The target was a lipocalin-like domain-containing protein from Chitinophaga, or possibly one domain of it.

Target sequence: MKQLVVRTFVTCILLAVTKFSYGFNSADTAFKRLITKEWKLSSYEEKGKKFPPAPQHKEDKMIFYQNNEVKSTDGGKVEYGIWKYDADKKTLTVIDNDSLEETVLKVVKLDEAGCILEYQDPQGGILKMYMLPGKVSSLENK

Starting binder, a nanobody numbered sequentially along its chain: QVQLVESGGGLVQAEGSLRLSCLVSGDFFSVASKGWYRQAPGKQREFVARIDYDGNIYYADSVRGRFTISKDNSKKTLYLQMGSLQPEDTAVYYCRLKLLFSYWGQGTQVTVSS

A model of the two together, with the target as the first chain:
């Protein structure tokens, strides 16, 4: 009875330690693998309602590269920047190369099917941006 | 959808002042980076001033000390108070709001005469 309880406790501790170390490294690697593709803005969500992008933004996209560069098409204008991810805070930061302007977003979800990015409005709201993968057949490594 | 409408442009004599306004539709105003850009004839659009999402204010060197950016969150309005205007300030002034992508107004003409 006592030996079984001790073995169960040790097993739980070992699993927790192993998951923490492995998950920390795996989370950074998994994020980089998933984010490094073309993403198109699909919709916004505010107060539980979804809205499409404005017509002038229907071609807007972002391409994240493994070298931490990012290229955006923003209303037909091409812009360049860098990206970084904080796995502890689950935040994606995009920094414009010319202006050094930072955009900081919480990563709510990232998988093969999509990406959900979020702002918390200090004045009382949460804005979500739903991103879908671009064309798979046109993807190239940089 | 987010729409931006600039107003307050016009013709003004050198050393004069103007106040530009930008009315923003939508609930994103307080969280977006918001600012002013300008484009003179034959030049690329250039940064003038912005207020970042965290409230920090930045100016281009050419306007620092003469221009003041401000906002009113309740009116969803961005302002640019322009003082000591010079002919080199002649441009179309654009309001811009950025989250991940930028939203631009149609622009308002500012012309500074001697």
């Amino acid at each position: 009875m006592k030996q079984l309880v001790v073995r169960t406790f040790v097993t739980c501790i070992l699993l927790a330690v192993t998951k923490f170390s492995y998950g920390f490294n795996s989370a950074d690697t998994a994020f980089k693998r998933l984010i490094t593709k073309e993403w198109k803005l699909s919709s916004y969500e505010e107060k539980g309602k979804k809205f499409p992008p404005a017509p002038q933004h229907k071609e807007d996209k972002m391409i994240f590269y493994q070298n931490n560069e990012v290229k955006s098409t923003d209303g037909g204008k091409v812009e360049y920047g860098i990206w970084k991810y904080d796995a502890d805070k689950k935040t994606l930061t995009v920094i414009d190369n010319d202006s050094l302007e930072e955009t900081v977003l919480k990563v709510v979800k990232l998988d093969e099917a999509g990406c959900i990015l979020e702002y918390q409005d200090p004045q009382g709201g949460i804005l979500k941006m739903y991103m879908l993968p671009g064309k798979v057949s046109s993807l190239e490594n940089k | 959808q987010v729409q931006l409408v600039e107003s307050g442009g016009g013709l003004v004599q050198a050393e004069g002042s103007l106040r530009l306004s930008c009315l923003v539709s939508g609930d994103f105003f307080s969280v977006a980076s918001k600012g002013w850009y300008r484009q003179a004839p034959g030049k690329q659009r250039e940064f003038v001033a912005r207020i970042d999402y965290d409230g920090n204010i930045y100016y281009a060197d050419s306007v620092r000390g003469r221009f003041t950016i401000s906002k009113d969150n309740s009116k969803k309005t961005l302002y640019l108070q322009m003082g000591s205007l010079q002919p080199e300030d002649t441009a179309v002034y654009y309001c811009r709001l950025k989250l991940l992508f930028s939203y631009w107004g149609q622009g308002t003409q500012v012309t500074v005469s001697s």

All structures, and all judgements of whether an edit strengthened, weakened or preserved binding, were computed rather than measured.

## Mutant 1: S33T

S33T was predicted to render the binder far less potent than the starting design. Ser33, in CDR1, had formed a hydrogen bond with the target's Glu101. Threonine keeps the hydroxyl and adds a methyl branch, which may have been awkward here, but the mutant could not be placed reliably enough to tell.

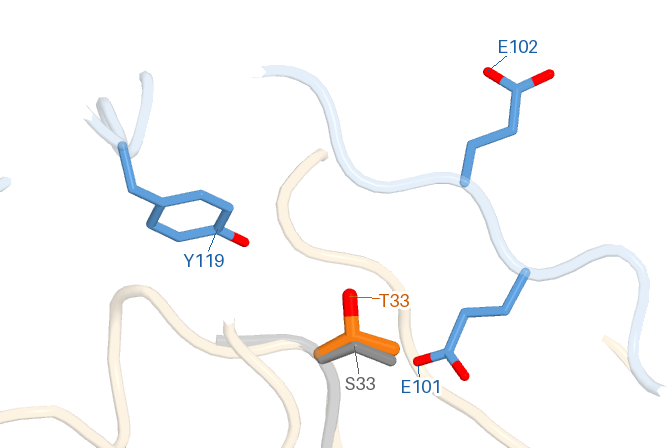
S33T near the target's Glu101, Glu102 and Tyr119, with the old side chain gray, the new one orange and target residues blue. Throughout, dashed lines are the polar contacts of just the one model drawn; the text counts only contacts that most of the models share.

## Mutant 2: V31L, S33T and D52N

Together, V31L, S33T and D52N left the binder with weaker predicted binding. In CDR1, Val31 had touched the target's Asp121; the longer leucine also reached Pro122 and Tyr119, making a backbone hydrogen bond to the latter. Thr33 lay against the target's Glu101 without serine's hydrogen bond. In CDR2, Asn52 removed a negative charge near Glu101 but hardly contacted it. The binder's Asp27 also lost its packing against the target's Glu46. No single edit could be blamed.

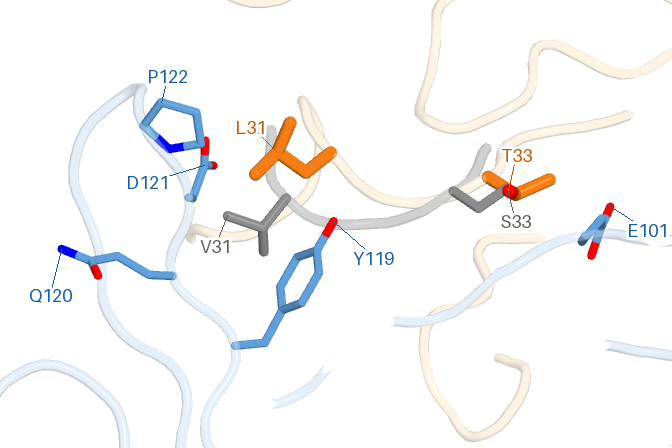
V31L and S33T beside the target's Glu101, Tyr119, Asp121 and Pro122.

## Mutant 3: F101L

Once F101L was made, the binder was expected to grip the target far more loosely. Its Phe101, in CDR3, had nestled among the target's Leu41, Asp60, Lys61, Met62, Asp74 and Met131. The mutant had no dependable binding geometry. Leucine is also hydrophobic, so the site probably needed the size or flat face of the ring.

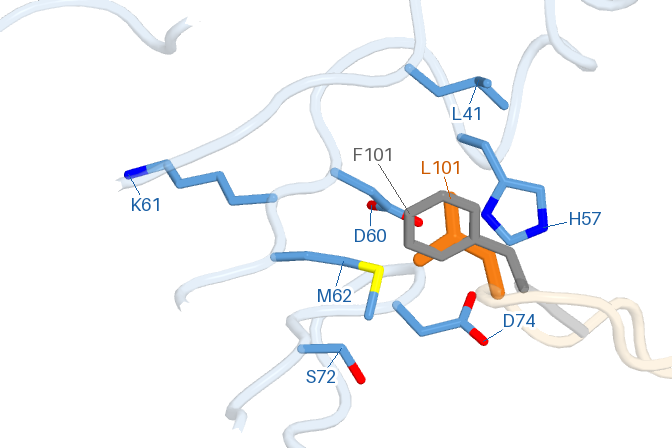
F101L among the target's Leu41, Asp60, Lys61, Met62 and Asp74.

## Mutant 4: S33K

In comparison to the running best, the binder carrying S33K showed a large loss of predicted affinity. Lysine might have paired with the target's Glu101, serine's hydrogen-bond partner, but no trustworthy complex emerged. Its length may have outweighed its complementary charge.

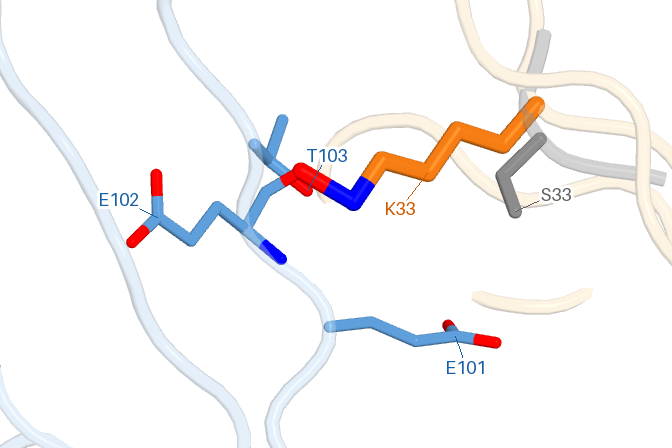
S33K beside the target's Glu101, Glu102 and Thr103.

## Mutant 5: D52P

D52P was predicted to make the binder much less potent. It removed a likely repulsion between the binder's Asp52 and the target's Glu101, yet the mutant's position on the target was uncertain. Proline restricts the backbone and lacks an amide hydrogen, so it may have distorted CDR2.

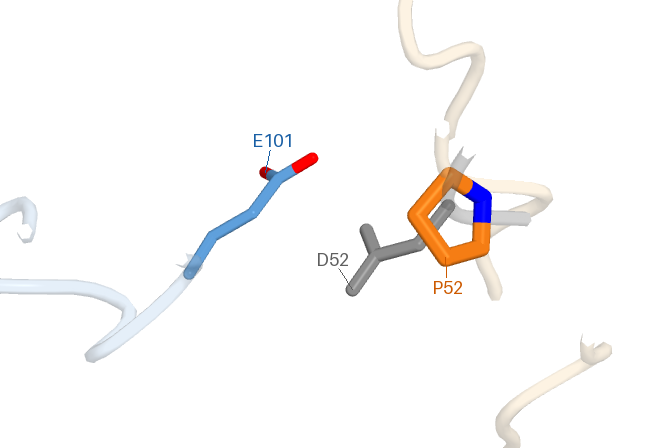
D52P beside the target's Glu101.

## Mutant 6: S33N

By prediction, S33N left the binder holding the target more tightly. Like serine, Asn33 formed a hydrogen bond with the target's Glu101, but it also rested against that residue and bonded to the backbone of Glu102. Its amide apparently offered useful reach without threonine's early branch or lysine's length. This mutant became the running best.

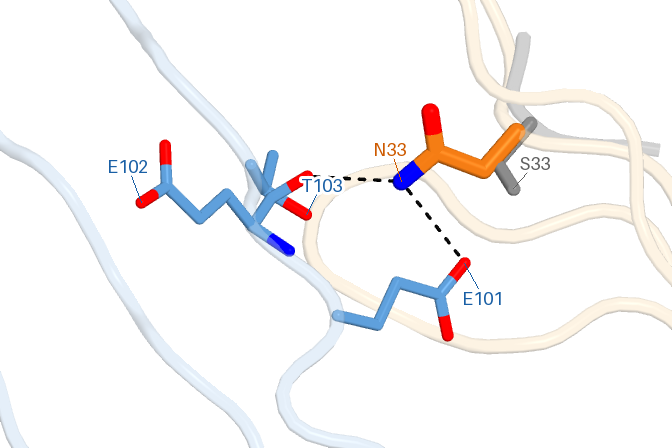
S33N beside the target's Glu101, Glu102 and Thr103.

## Mutant 7: Y103E

With Y103E made, the binder was expected to grip more tightly than the running best. Tyr103, at the end of CDR3, had lain against the target's Tyr44 and His57 and hydrogen-bonded to Tyr44. Glutamate traded these contacts for a hydrogen bond to His57. A carboxylate is a good acceptor for histidine, which may explain why the ring was dispensable. The edit was carried forward.

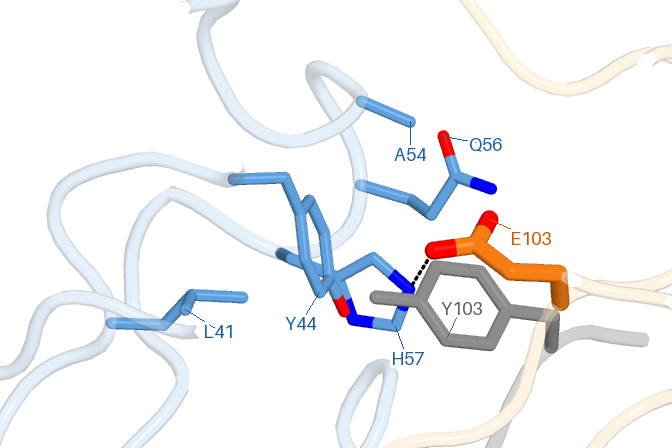
Y103E near the target's Tyr44, Gln56 and His57.

## Mutant 8: R50G, D52N and D54E

The binder carrying R50G, D52N and D54E, all in CDR2, showed a large loss of computed affinity. Arg50 had leaned against the target's Glu101, which Gly50 only grazed. Asn52 merely brushed Glu101 and Glu102, and position 54 made no lasting contact before or after. The binder's Asn33 exchanged its hydrogen bond to Glu101 for one to Thr103, while Tyr53 lost its bond to Glu102. New contacts from the binder's Phe47 and Tyr58 evidently did not compensate.

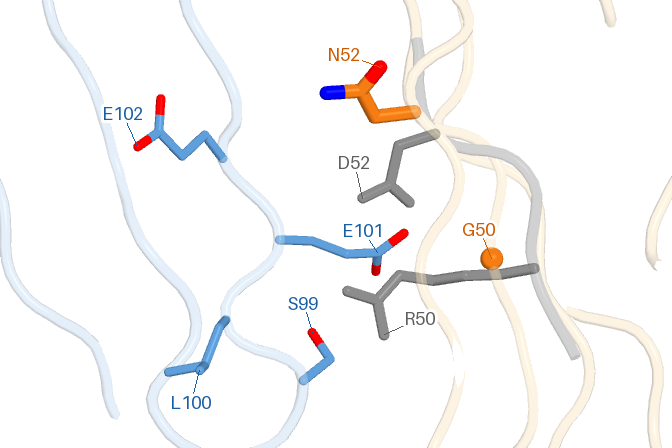
R50G and D52N near the target's Ser99, Glu101 and Glu102.

## Mutant 9: D54E

D54E alone was predicted to render the binder less potent. Neither aspartate nor the longer glutamate touched the target consistently. The binder's Asp52 no longer lay close to the target's Glu101, which should have eased repulsion, so the contacts did not explain the loss.

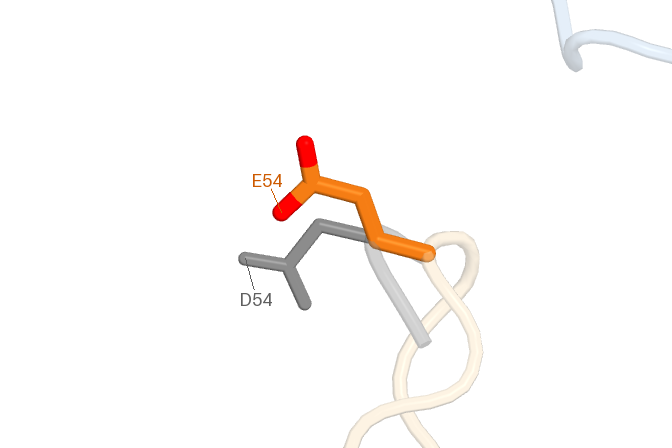
D54E, with no target residue close enough to be drawn.

## Mutant 10: R50G

R50G alone left the binder with far weaker predicted binding. Glycine could not replace arginine's contact with the target's Glu101, and the binder's Asn33 lost its hydrogen bond there too. In CDR3, Lys98 lost a salt bridge to the target's Asp74 and gained one to Asp96. The long, positive Arg50 probably steadied the binder on this acidic surface, and its removal could have accounted for much of the loss in mutant 8.

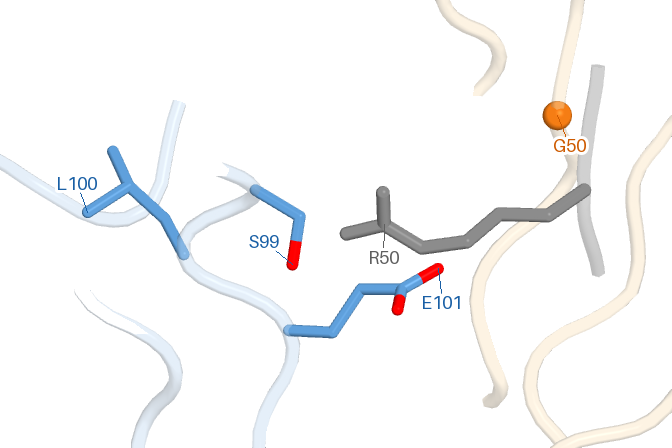
R50G near the target's Ser99, Leu100 and Glu101.

## Mutant 11: A32G, D52N and Y53S

Once A32G, D52N and Y53S were made, the binder was expected to grip the target more tightly. Position 32, in CDR1, had no persistent contact either way. The neutral Asn52 settled against the target's Glu101 and hydrogen-bonded to the backbone of Ser99, plausibly turning a repulsion into an attraction. Ser53 bonded to the backbone of Glu102, where tyrosine had bonded to that residue and touched Val104 and Tyr119.

Elsewhere, the binder's Phe28 gained contact with Tyr119, Gln1 replaced Asp27 in a backbone hydrogen bond to Glu46, and Asn33 lost its bond to Glu101. No edit could be credited alone, especially as D52N had also appeared in losing combinations. All three were carried forward.

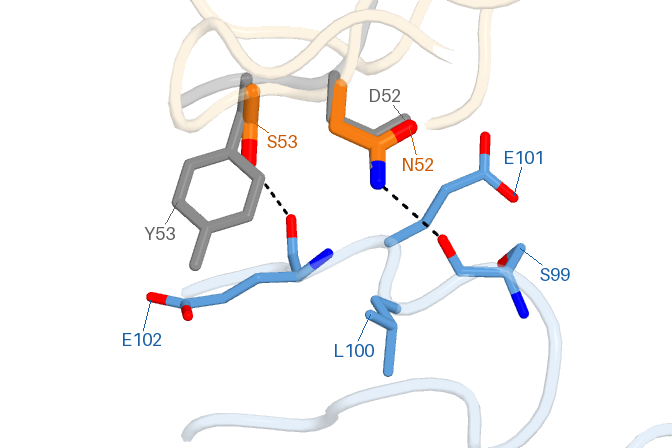
D52N and Y53S near the target's Ser99, Glu101 and Glu102, with the old binder laid onto the new pose.

## Mutant 12: D54E

In comparison to the new running best, the binder carrying D54E showed a loss of predicted affinity. Asp54 had made no regular contact, whereas Glu54 brought its negative charge near the target's Glu102. The hydrogen bonds from the binder's Asn52 to Ser99 and Gln1 to Glu46 disappeared. Repulsion may have contributed, although mutant 9 had suffered without it.

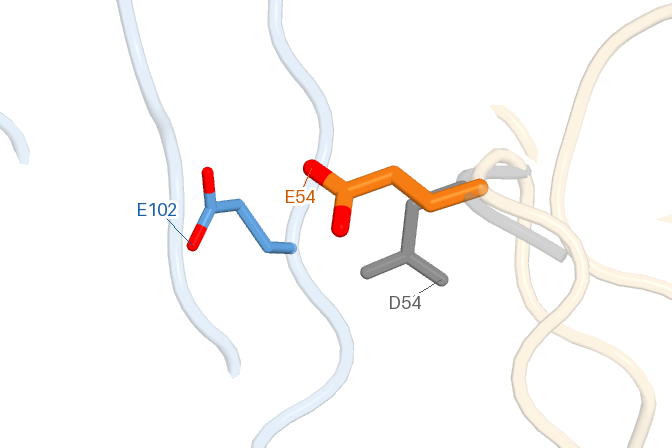
D54E near the target's Glu102, with the old binder laid onto the new pose.

## Mutant 13: K34V

K34V was predicted to leave the binder about equally potent. Neither lysine nor valine at this CDR1 position engaged the target steadily, which probably explained the tolerance. The running best kept Lys34.

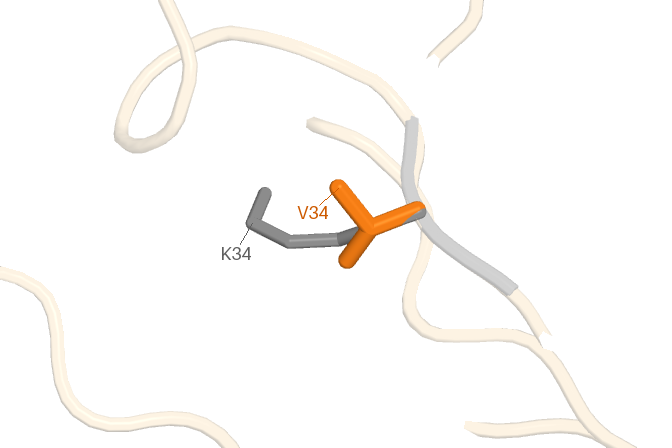
K34V, with no target residue close enough to be drawn.

## Mutant 14: N33S

The reversion N33S left the binder holding the target less tightly in the prediction. Serine still touched the target's Glu101 but lacked asparagine's hydrogen bond to the Glu102 backbone, and the binder's Arg50 lost its packing against Glu101. New bonds from the binder's Ser53 to Glu101 and Arg96 to Glu79 did not make up the difference. As in mutant 6, reaching the target's backbone seemed to be asparagine's advantage.

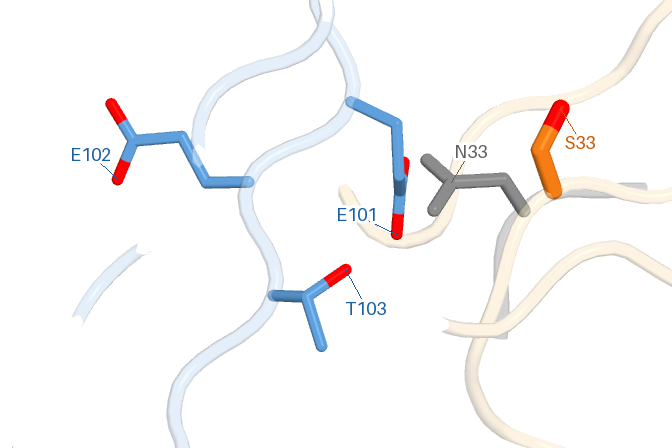
N33S beside the target's Glu101, Glu102 and Thr103.

## Mutant 15: R96N

Once R96N was made, the binder was expected to grip far more loosely. Arg96, in CDR3, had formed a salt bridge with the target's Glu101, whereas the shorter, neutral asparagine found no stable partner. Packing also shifted, with the binder's Phe28 leaving Tyr119 and gaining Phe51. The lost charge pair was the likeliest cause.

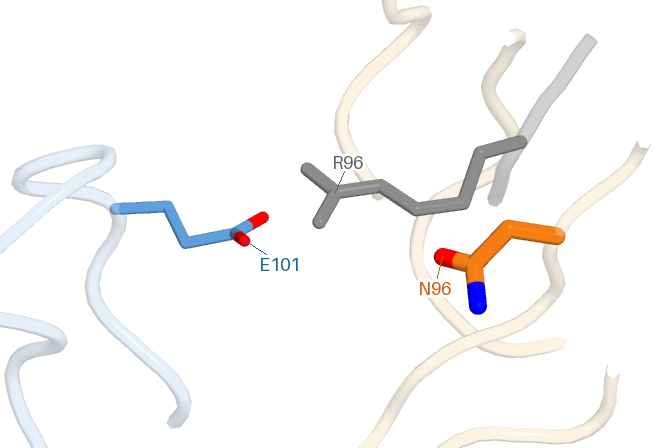
R96N near the target's Glu101.

## What the target wanted

The best design overall was mutant 11, which carried A32G, S33N, D52N, Y53S and Y103E and was predicted to bind far better than the starting design.

Final sequence: QVQLVESGGGLVQAEGSLRLSCLVSGDFFSVGNKGWYRQAPGKQREFVARINSDGNIYYADSVRGRFTISKDNSKKTLYLQMGSLQPEDTAVYYCRLKLLFSEWGQGTQVTVSS

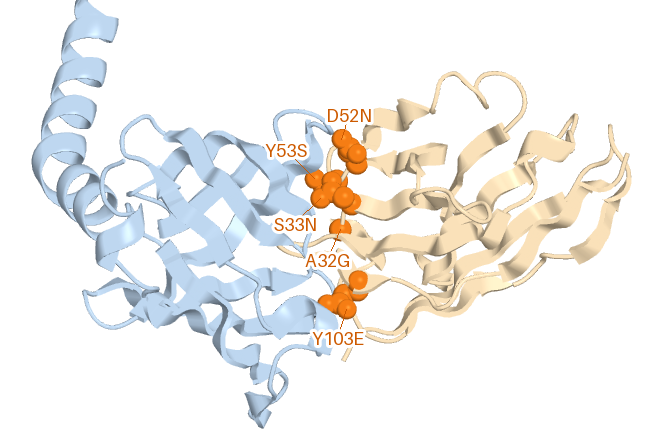
The final complex, with the target pale blue, the binder pale orange and the side chains that differ from the start as orange spheres.

The predictions favored surrounding the target's Glu101 with positive and neutral polar side chains: Arg96 for the salt bridge, Arg50 alongside it, and Asn33 reaching the Glu102 backbone. Asn52 and Ser53 added hydrogen bonds to the target's backbone, though their benefit was seen only together with Gly32.

In CDR3, the predictions favored aromatic Phe101, against the target's Leu41 and Met62, and glutamate over tyrosine at 103, although its bond to His57 was not evident in the final model. The binder's Phe28, Leu99 and Leu100 supplied further hydrophobic contact, Lys98 paired with Glu79, and Ser102 bonded to His57 and Asp74, but none of these was varied.

Position 34 tolerated valine. The predictions argued against removing either arginine, shrinking Phe101 to leucine, and placing threonine or lysine at 33, proline at 52 or glutamate at 54.